# Reading a minibinder's interface with a 50S rRNA methyltransferase

The binder covers a mixed surface on its target, a 50S rRNA methyltransferase from Gammaproteobacteria: an exposed strand edge, the helices beside it, and several loops, including one near the N-terminus. This 64-residue minibinder lays its first helix against the N-terminal loop and neighboring strands, pairs its own strand with the exposed edge, and extends its tail toward a cysteine-bearing patch.

Target sequence: MSDSPLDDSPLQTVKLSLDDTIQFRCHKEIACFNECCKRIDITLTPYDILRLKKRFGLTSNEFLAQYTLPYEMDGDGMPGVKIKTADDNPACPFLSEEGCSVYEDRPTVCRYYALGLMSMRHENSSTDEDTYFLIKEDHCLGHNEPRTITVRDYRKEQVVDQYDEMNREWRQIILKKRSAGPTIGKPTPRSFQFFFMGSYNLDGVRDFVLSDGFSDVYDLDAATVEQLKTDEVALLKFSFKLLKQVLFGENTIPVKGDAMQKRVQRRREQVKAEPDNPNKDYAGPEMV

Starting binder: MTKEEIKALIQLLLSVIIKLMKKGDSDDEEERKEVKKLIDELFKYIDELQEKNGVKFTIYFRIN

Folding the sequences together gives this model.
């Protein structure tokens, strides 16, 4: 059998580490320049959205409405977002004759291309094991360029490290949500809505954490509150802590004493009253 | 299975999935449905492998 599914796949089967080399270079004089942007399917991470909304001077709600469409992530139905294209034009809205108009703020997957990342976590491990793979598509002539480079140096060239750092905690939230055991059927709508806000709608997170309802439950000092008002990277990192606390019950953010006592008492009453309710987990402390 | 065996198997399954994604980008509605069904079955198998071996994968890539 000469036509194996593996023989024609764009994904090369060789696993790559940081010290392995690839032959790849994209540049403005290459004959395929801009071809990868003419028919896109580009997913966005929270940090991708932070960079792009800031570049355009938009709120996260404005950016989401103008430039993104929601989708369900493979494997568990978790809500994701991808770059919106016009109904009759699959081209990236940021494509120009001179290249990507948002090049310095390219999404994570665009920075990686033609590499992909496969990150594995064992059930009992606190660390990820990263491997890389090469995607070799017929339209991409970058694989024919006479340049070899290690994966490590390619990641430096594409400025991937800061994106990976910001994406790593979010990746853990996705992995933990997928492994948290079954709720019957899908996770609850409120769980999805909170995940969506905390992942993609940073200005919504800001409004929530600065609200009176939030301050009634959570015990933040004034310096932290001021930082969350003015530093969007700090706000995003805080949002990941909040997601862990709301979705998984982790104690990532201090709570006020009487709110902690009320939360414990309500949880005991809730568990006792509705043992088979698949939606009982979405009633986190901030809901009361 | 060993860690390296699991990684190799997941990568092989992804290779097949990516090839199917390229094939499923077709004008034929029936072909798109058949390909989607196969992709869903492969992801289900990946989910079973993850559960049996106590591992989880997150994967970032793009294709055109």
């Amino acid at each position: 059998m000469s036509d194996s599914p593996l023989d024609d796949s764009p994904l090369q089967t060789v696993k790559l580490s940081l010290d392995d080399t690839i032959q790849f270079r994209c540049h403005k004089e290459i004959a395929c320049f801009n071809e990868c942007c003419k028919r896109i399917d580009i997913t966005l991470t929270p940090y991708d959205i932070l960079r792009l909304k800031k570049r355009f001077g938009l709120t996260s709600n404005e950016f989401l409405a103008q430039y993104t469409l929601p989708y369900e992530m493979d494997g568990d139905g978790m809500p994701g977002v991808k770059i919106k294209t016009a109904d009759d034009n699959p081209a990236c809205p940021f494509l120009s004759e001179e290249g990507c108009s948002v090049y310095e703020d390219r999404p994570t997957v665009c920075r990686y291309y033609a590499l992909g990342l496969m990150s594995m976590r064992h059930e009992n491990s606190s660390t990820d094991e990263d491997t890389y793979f090469l995607i070799k598509e017929d339209h991409c002539l970058g694989h024919n360029e006479p340049r070899t480079i290690t994966v490590r140096d390619y990641r430096k060239e594409q400025v991937v490290d800061q994106y990976d750092e910001m994406n790593r905690e979010w990746r853990q939230i996705i992995l933990k949500k997928r492994s948290a055991g079954p709720t019957i059927g899908k996770p609850t709508p409120r769980s999805f809505q909170f995940f969506f806000m905390g992942s993609y709608n940073l200005d919504g997170v800001r409004d929530f954490v600065l609200s009176d309802g939030f301050s009634d439950v959570y015990d933040l000092d004034a310096a932290t509150v001021e930082q969350l008002k003015t530093d969007e990277v700090a706000l995003l990192k805080f949002s990941f802590k909040l997601l862990k606390q709301v979705l998984f019950g982790e104690n990532t953010i201090p709570v006020k004493g009487d709110a902690m006592q009320k939360r414990v008492q309500r949880r005991r009453e809730q568990v006792k009253a509705e043992p088979d309710n698949p939606n009982k987990d979405y009633a986190g402390p901030e809901m009361v | 299975m060993t860690k390296e065996e699991i990684k190799a198997l997941i990568q092989l399954l992804l290779s097949v999935i990516i090839k199917l994604m390229k094939k499923g980008d077709s004008d034929d509605e029936e072909e798109r449905k058949e390909v989607k069904k196969l992709i869903d079955e492969l992801f289900k198998y990946i989910d079973e492998l993850q559960e049996k071996n106590g591992v989880k994968f997150t994967i970032y890539f793009r294709i055109n």

All structures and effects on binding here are computed by a predictive model, not measured. Each candidate is compared with the reference, the best design so far. Changed residues always belong to the binder, and the residues they touch belong to the target.

## Leucine 14 to phenylalanine, arginine 62 to glutamine

Leu14, in the first helix, only grazes the target's Leu11 and Met118. Arg62, in the tail, lies against Ile42, Val109, Cys110 and Tyr113 and hydrogen-bonds to the Cys36 backbone.

With these changes, predicted affinity falls sharply, and the reference stays. The model cannot place the binder reliably. Glutamine lacks arginine's reach and charge, but the bulkier phenylalanine could also be responsible.

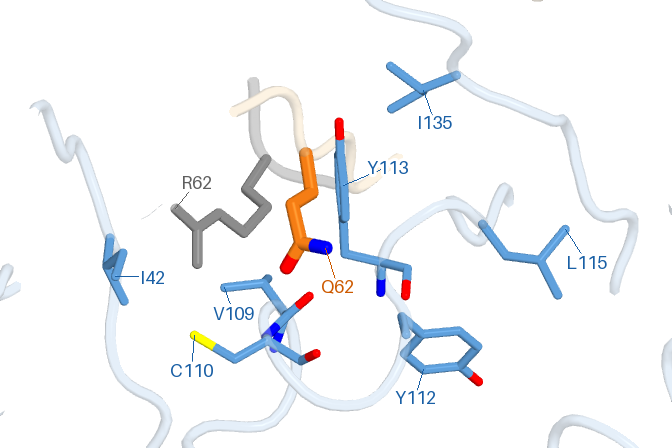
Arginine 62 to glutamine, overlaid on the reference pose near the target's Ile42, Val109 and Tyr113, with the old side chain gray, the new one orange and target residues blue. Here and below, any dashes link polar atoms that lie close in one sampled model; the text follows the consensus of the predictions, so the two can differ.

## Lysine 19 to arginine, arginine 62 to leucine

Lys19, in the first helix, forms a salt bridge with Asp8, touches Ser9 and hydrogen-bonds to the Pro5 backbone. Arg62 again starts from its site beside Cys36.

The computed binding outlook is strongly negative, so neither change is kept. The binder docks differently: Arg19 meets the target's Leu6, Ser9 and Leu11, while Leu62 sits against Thr108, Val109 and Tyr112 and pairs with the Leu117 backbone. Leucine cannot make arginine's side-chain hydrogen bond, which may help explain the shift.

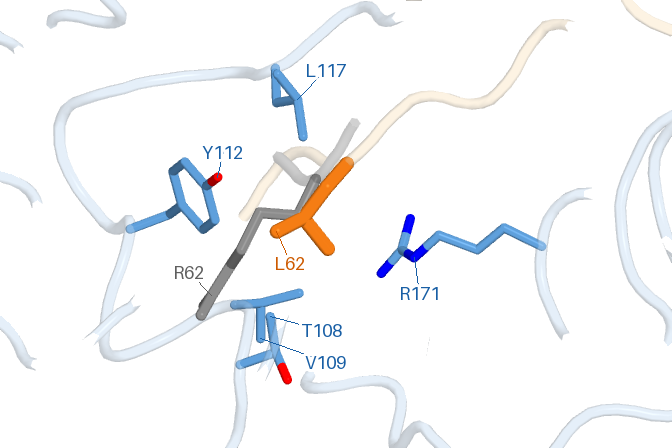
Arginine 62 to leucine, with the old binder overlaid on the new pose, near the target's Thr108, Val109, Tyr112 and Leu117.

## Lysine 56 to glutamate, phenylalanine 57 to arginine

In the binder's strand, Lys56 pairs backbones with Arg121 and touches Ser179. Phe57 rests on Met118 and Met120, and its backbone hydrogen-bonds to Arg178.

All told, this candidate is predicted to bind far more weakly and is dropped. No dependable pose emerges. Putting a charge against two methionines is a plausible cause, although the charge reversal at 56 may contribute.

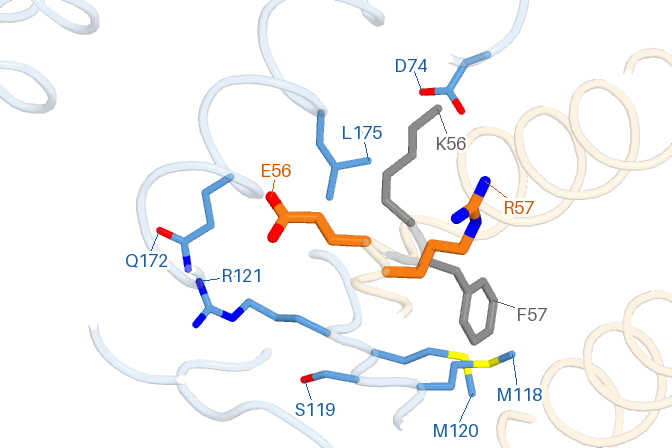
Lysine 56 to glutamate and phenylalanine 57 to arginine, with the target's Met118, Met120 and Arg121.

## Leucine 12 to isoleucine, asparagine 64 to proline

Leu12, in the first helix, touches the target's Leu6. The terminal Asn64 contacts His139 and hydrogen-bonds with Glu137 and the backbones of Cys36 and Arg39.

Modelled affinity drops steeply, and the reference stands. The binder's placement becomes uncertain. Proline has neither a side-chain amide nor a backbone NH, so it probably disrupts the tail's hydrogen bonds, though isoleucine's share is unknown.

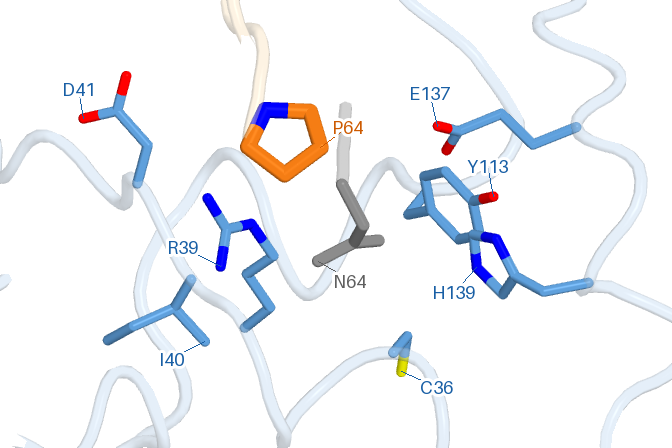
Asparagine 64 to proline, overlaid on the reference pose near the target's Cys36, Arg39, Glu137 and His139.

## Aspartate 25 to arginine, glutamine 50 to glutamate

Asp25, in the first helix, forms a salt bridge with Arg39. Gln50, in the second helix, just brushes Arg178.

The predicted outlook is positive, and this candidate becomes the reference. Glu50 gains a salt bridge with Arg178, while Arg25 still touches Arg39 but loses the charge pairing. Elsewhere, the binder's Tyr60 gains contact with Thr108. The new salt bridge is the likelier benefit, but the changes are not tested separately.

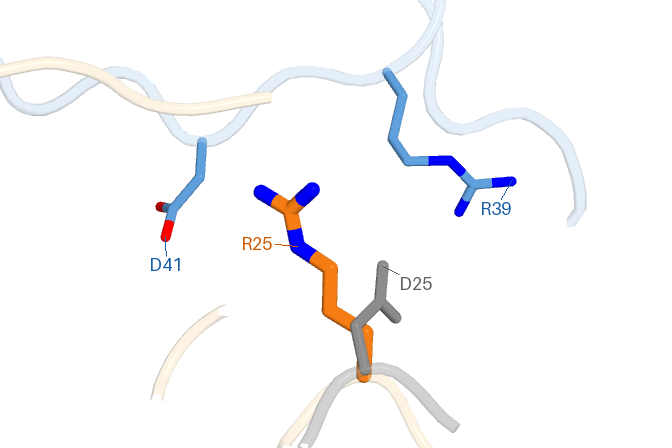
Aspartate 25 to arginine, beside the target's Arg39 and Asp41.

## Valine 55 to aspartate, arginine 62 to valine

Val55, in the strand, sits against Met120 and His122. Arg62 holds its Cys36 hydrogen bond and its contacts with Ile42, Val109 and Cys110.

Overall, this candidate is expected to bind much more weakly and is set aside. The model finds no convincing arrangement. Aspartate brings charge to a partly nonpolar contact, and valine is probably too short for arginine's site; either could account for the loss.

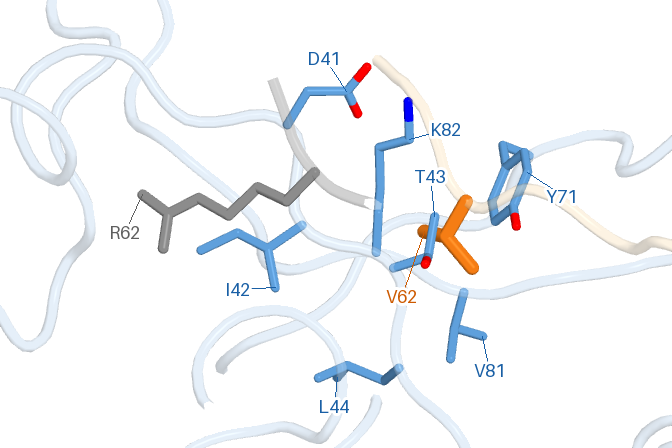
Arginine 62 to valine, overlaid on the reference pose, with the target's Asp41, Ile42, Thr43 and Leu44.

## Leucine 12 to phenylalanine, phenylalanine 61 to histidine

Leu12 touches the target's Leu6, while Phe61, in the tail, lies on Phe133 and Ile135.

With this pair, predicted affinity falls a long way, leaving the reference in place. Phe12 keeps the Leu6 contact, but His61 only skims Val109, Phe133 and Ile135. A smaller, more polar ring likely suits this hydrophobic patch poorly, although a cost at position 12 cannot be excluded.

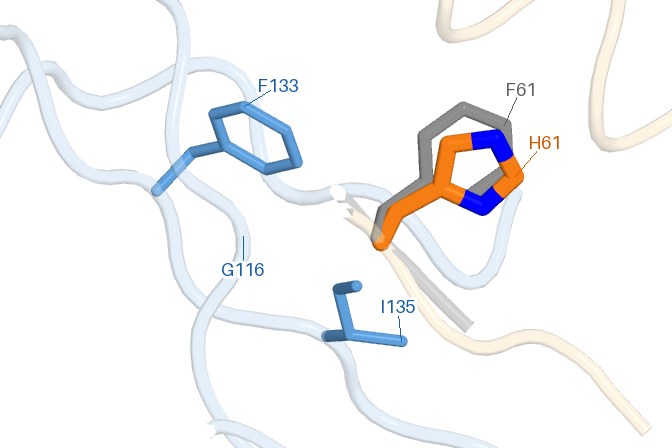
Phenylalanine 61 to histidine, near the target's Gly116, Phe133 and Ile135.

## Lysine 3 to serine, threonine 58 to phenylalanine

Lys3, early in the first helix, touches Met120 and His122 and forms a salt bridge with Glu129. Thr58, in the strand, pairs backbones with Ser119 and touches Arg171.

The modelled outlook is favorable, and both changes enter the reference. Ser3 gives up the salt bridge and hydrogen-bonds to His122. Phe58 keeps the backbone pairing and spreads across Trp170, Arg171, Ile174 and Leu175. Covering this largely nonpolar helix face probably helps, though serine may share the credit.

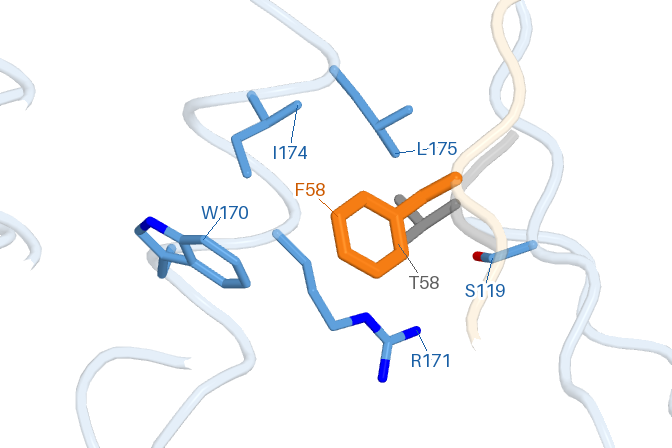
Threonine 58 to phenylalanine, with the target's Ser119, Trp170, Arg171, Ile174 and Leu175.

## Glutamine 11 to leucine, isoleucine 18 to valine

In the first helix, Gln11 touches the target's Leu11 and Lys15 and hydrogen-bonds to the backbones of Gln12 and Thr13. Ile18 rests on the target's Pro10 and Leu11.

On balance, this candidate is predicted to bind more strongly, and it becomes the reference. The binder's new Leu11 loses those hydrogen bonds but contacts Thr13, Lys15, Met118 and Phe133, while Val18 keeps isoleucine's partners. Added hydrophobic burial is a reasonable explanation, though neither change is isolated.

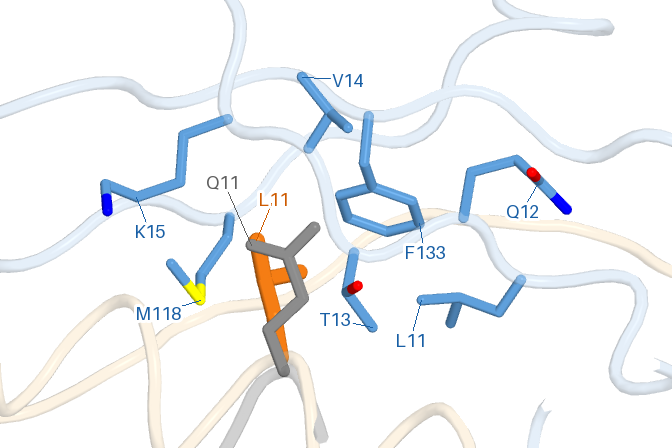
Glutamine 11 to leucine, with the target's Thr13, Lys15, Met118 and Phe133.

## Alanine 8 to aspartate, isoleucine 59 to valine

Ala8, in the first helix, scarcely reaches Lys15. Ile59, in the strand, rests on Met118.

Predicted affinity stays about where it was, and so does the reference. The binder's Asp8 forms a salt bridge with Lys15, while Val59 only grazes Leu117 and Met118. A gain and a loss may cancel, or both may be minor.

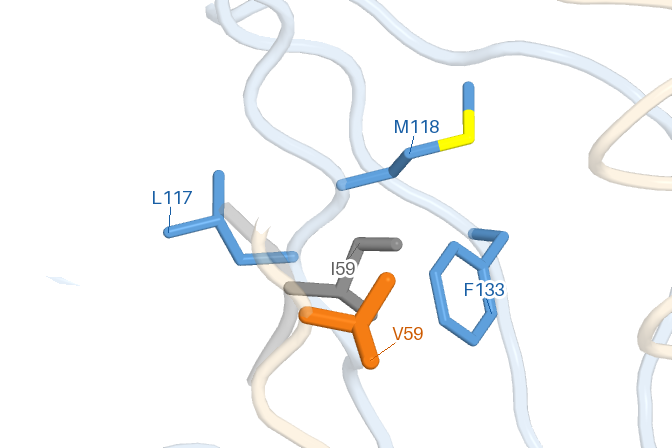
Isoleucine 59 to valine, near the target's Leu117, Met118 and Phe133.

## Serine 15 to alanine, lysine 19 to tyrosine

Ser15, in the first helix, hydrogen-bonds to the target's Ser9 and Leu11 backbone. Lys19 engages Pro5, Asp8 and Ser9.

The computed outlook is roughly neutral, and neither change is adopted. Ala15 keeps its backbone hydrogen bond to Ser9 and still touches the target's Leu11. Tyr19 lies against Pro5, Asp8 and Ser9, and this packing may make up for the lost polar interactions.

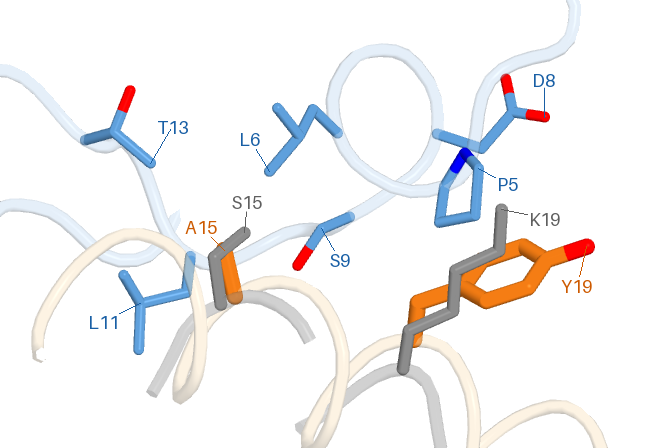
Lysine 19 to tyrosine and serine 15 to alanine, with the target's Pro5, Asp8, Ser9 and Leu11.

## Tyrosine 60 to isoleucine, arginine 62 to lysine

Tyr60, in the strand, pairs backbones with Leu117 and touches Thr45, Thr108, Val109, Tyr112, Leu117 and Arg171. Arg62 occupies its usual site.

All told, predicted binding is little different, and the reference holds. Ile60 loses Thr45 and Arg171 but retains the rest. Lys62 reproduces arginine's contacts, including the Cys36 hydrogen bond. Unlike glutamine, leucine and valine, lysine offers a long chain with a positive tip, which may be what this site needs.

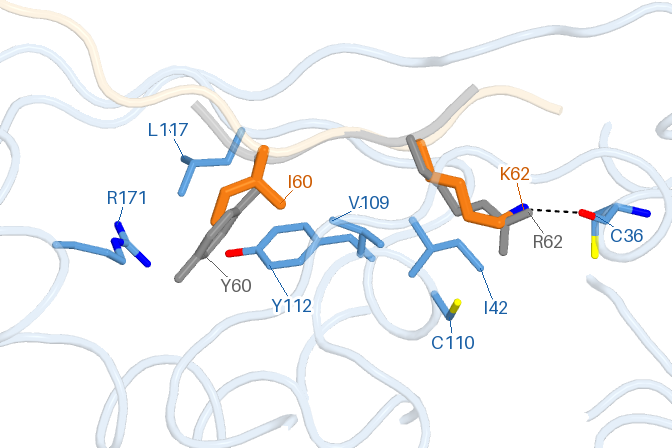
Tyrosine 60 to isoleucine and arginine 62 to lysine, with the target's Cys36, Val109, Tyr112 and Leu117.

## Glutamate 51 to lysine, arginine 62 to lysine

Glu51, in the second helix, has no consistent partner on the target. Arg62 reaches past Ile42 and Val109 to the Cys36 backbone.

With these changes, expected affinity holds about level, and the reference is retained. Lys51 also finds no steady partner, and Lys62 again preserves arginine's contacts, suggesting that either basic residue fits. The binder's Asp47 loses a salt bridge with Arg178 without evident cost.

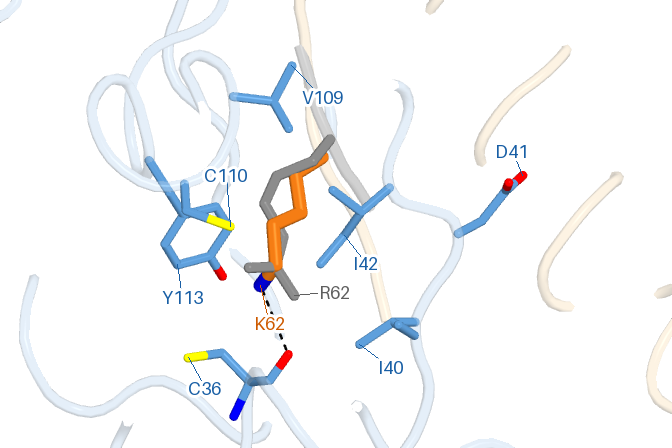
Arginine 62 to lysine, among the target's Cys36, Ile42, Val109, Cys110 and Tyr113.

## Alanine 8 to leucine, lysine 56 to alanine

Ala8 sits at the edge of contact with Lys15. Lys56 pairs backbones with Arg121 and touches Ser179.

The predicted outlook is about neutral, so the reference is unchanged. Leu8 only brushes Thr13 and Lys15. Ala56 keeps the pairing and touches Arg178 and Ser179, which suggests that position 56 contributes mainly through its backbone.

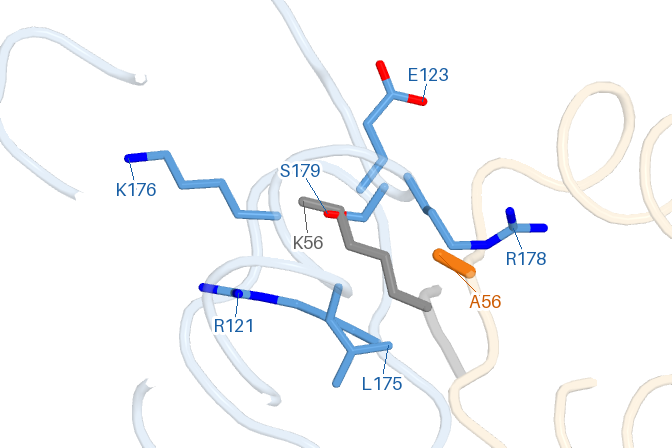
Lysine 56 to alanine, near the target's Arg121, Arg178 and Ser179.

## Arginine 25 to lysine, lysine 56 to glutamine

Arg25 lies against the like-charged Arg39. Lys56 holds its strand pairing with Arg121, beside Ser179.

Taken together, these changes give much the same modelled binding and are not kept. Lys25 leaves a positive charge near Arg39, while Gln56 keeps the pairing and touches Leu175 and Ser179. Both changes preserve the local arrangement, which likely explains the tie.

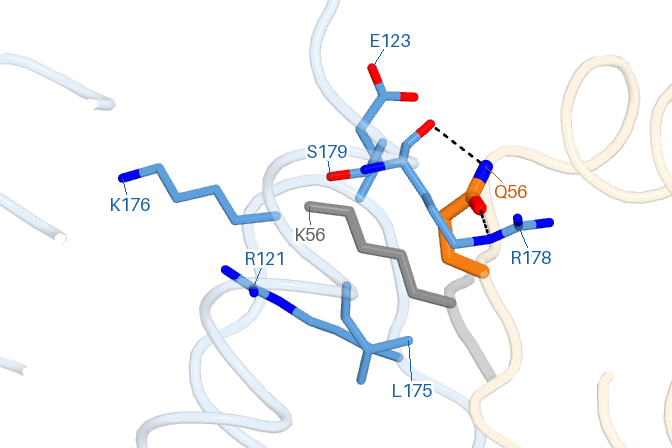
Lysine 56 to glutamine, near the target's Arg121, Leu175 and Ser179.

## Lysine 19 to tyrosine, isoleucine 63 to valine

Lys19 makes its salt bridge with the target's Asp8 and its hydrogen bond to Pro5. Ile63, in the tail, rests on Ile135 and Glu137.

Computed affinity remains about the same, and the reference stays. Tyr19 again lies along Pro5, Asp8 and Ser9, and Val63 keeps both partners. Each site seems able to accept a substitute that covers the same surface.

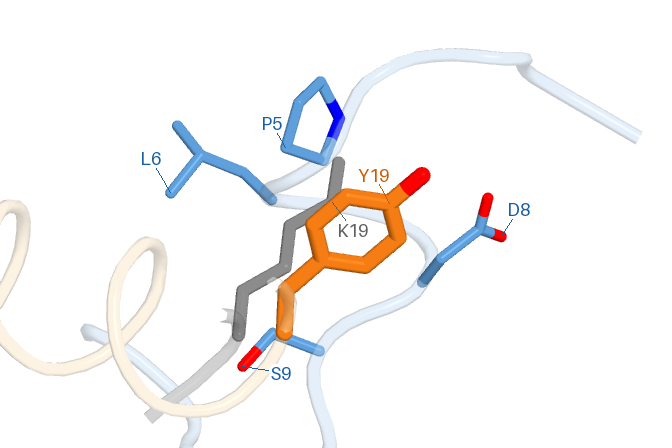
Lysine 19 to tyrosine, with the target's Pro5, Leu6, Asp8 and Ser9.

## The resulting design

The best design carries Ser3, Leu11, Val18, Arg25, Glu50 and Phe58. It is predicted to bind far better than the starting binder, and its interface is modelled with confidence.

Final binder: MTSEEIKALILLLLSVIVKLMKKGRSDDEEERKEVKKLIDELFKYIDELEEKNGVKFFIYFRIN

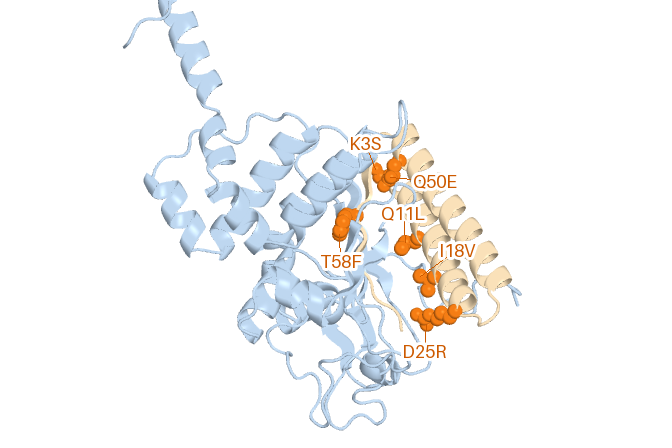
The whole final complex, with the target pale blue, the binder pale orange and side chains that differ from the start as orange spheres.

## What this target wants from a binder

The predictions favor a strand, spanning roughly binder positions 54 to 60, that pairs with the target's backbone from Leu117 to Glu123 and carries nonpolar side chains on both faces. Val55, Phe57 and Ile59 cover the target's Met118 and Met120, while an aromatic ring at 58 covers Trp170, Ile174 and Leu175. The binder's first helix benefits, it appears, from leucine at 11 facing Met118 and Phe133, and its second from an acid at 50 facing Arg178.

In the tail, the predictions favor phenylalanine at 61 against Phe133 and Ile135, arginine or lysine at 62 reaching the Cys36 backbone, and asparagine at 64 for hydrogen bonding. Binder positions 8, 15, 19, 51, 56, 60 and 63 tolerate at least some substitution.

They argue against charges at 55 or 57, histidine at 61, shorter uncharged residues at 62 and proline at 64. Because every change comes with a partner, these preferences remain inferences about predicted binding.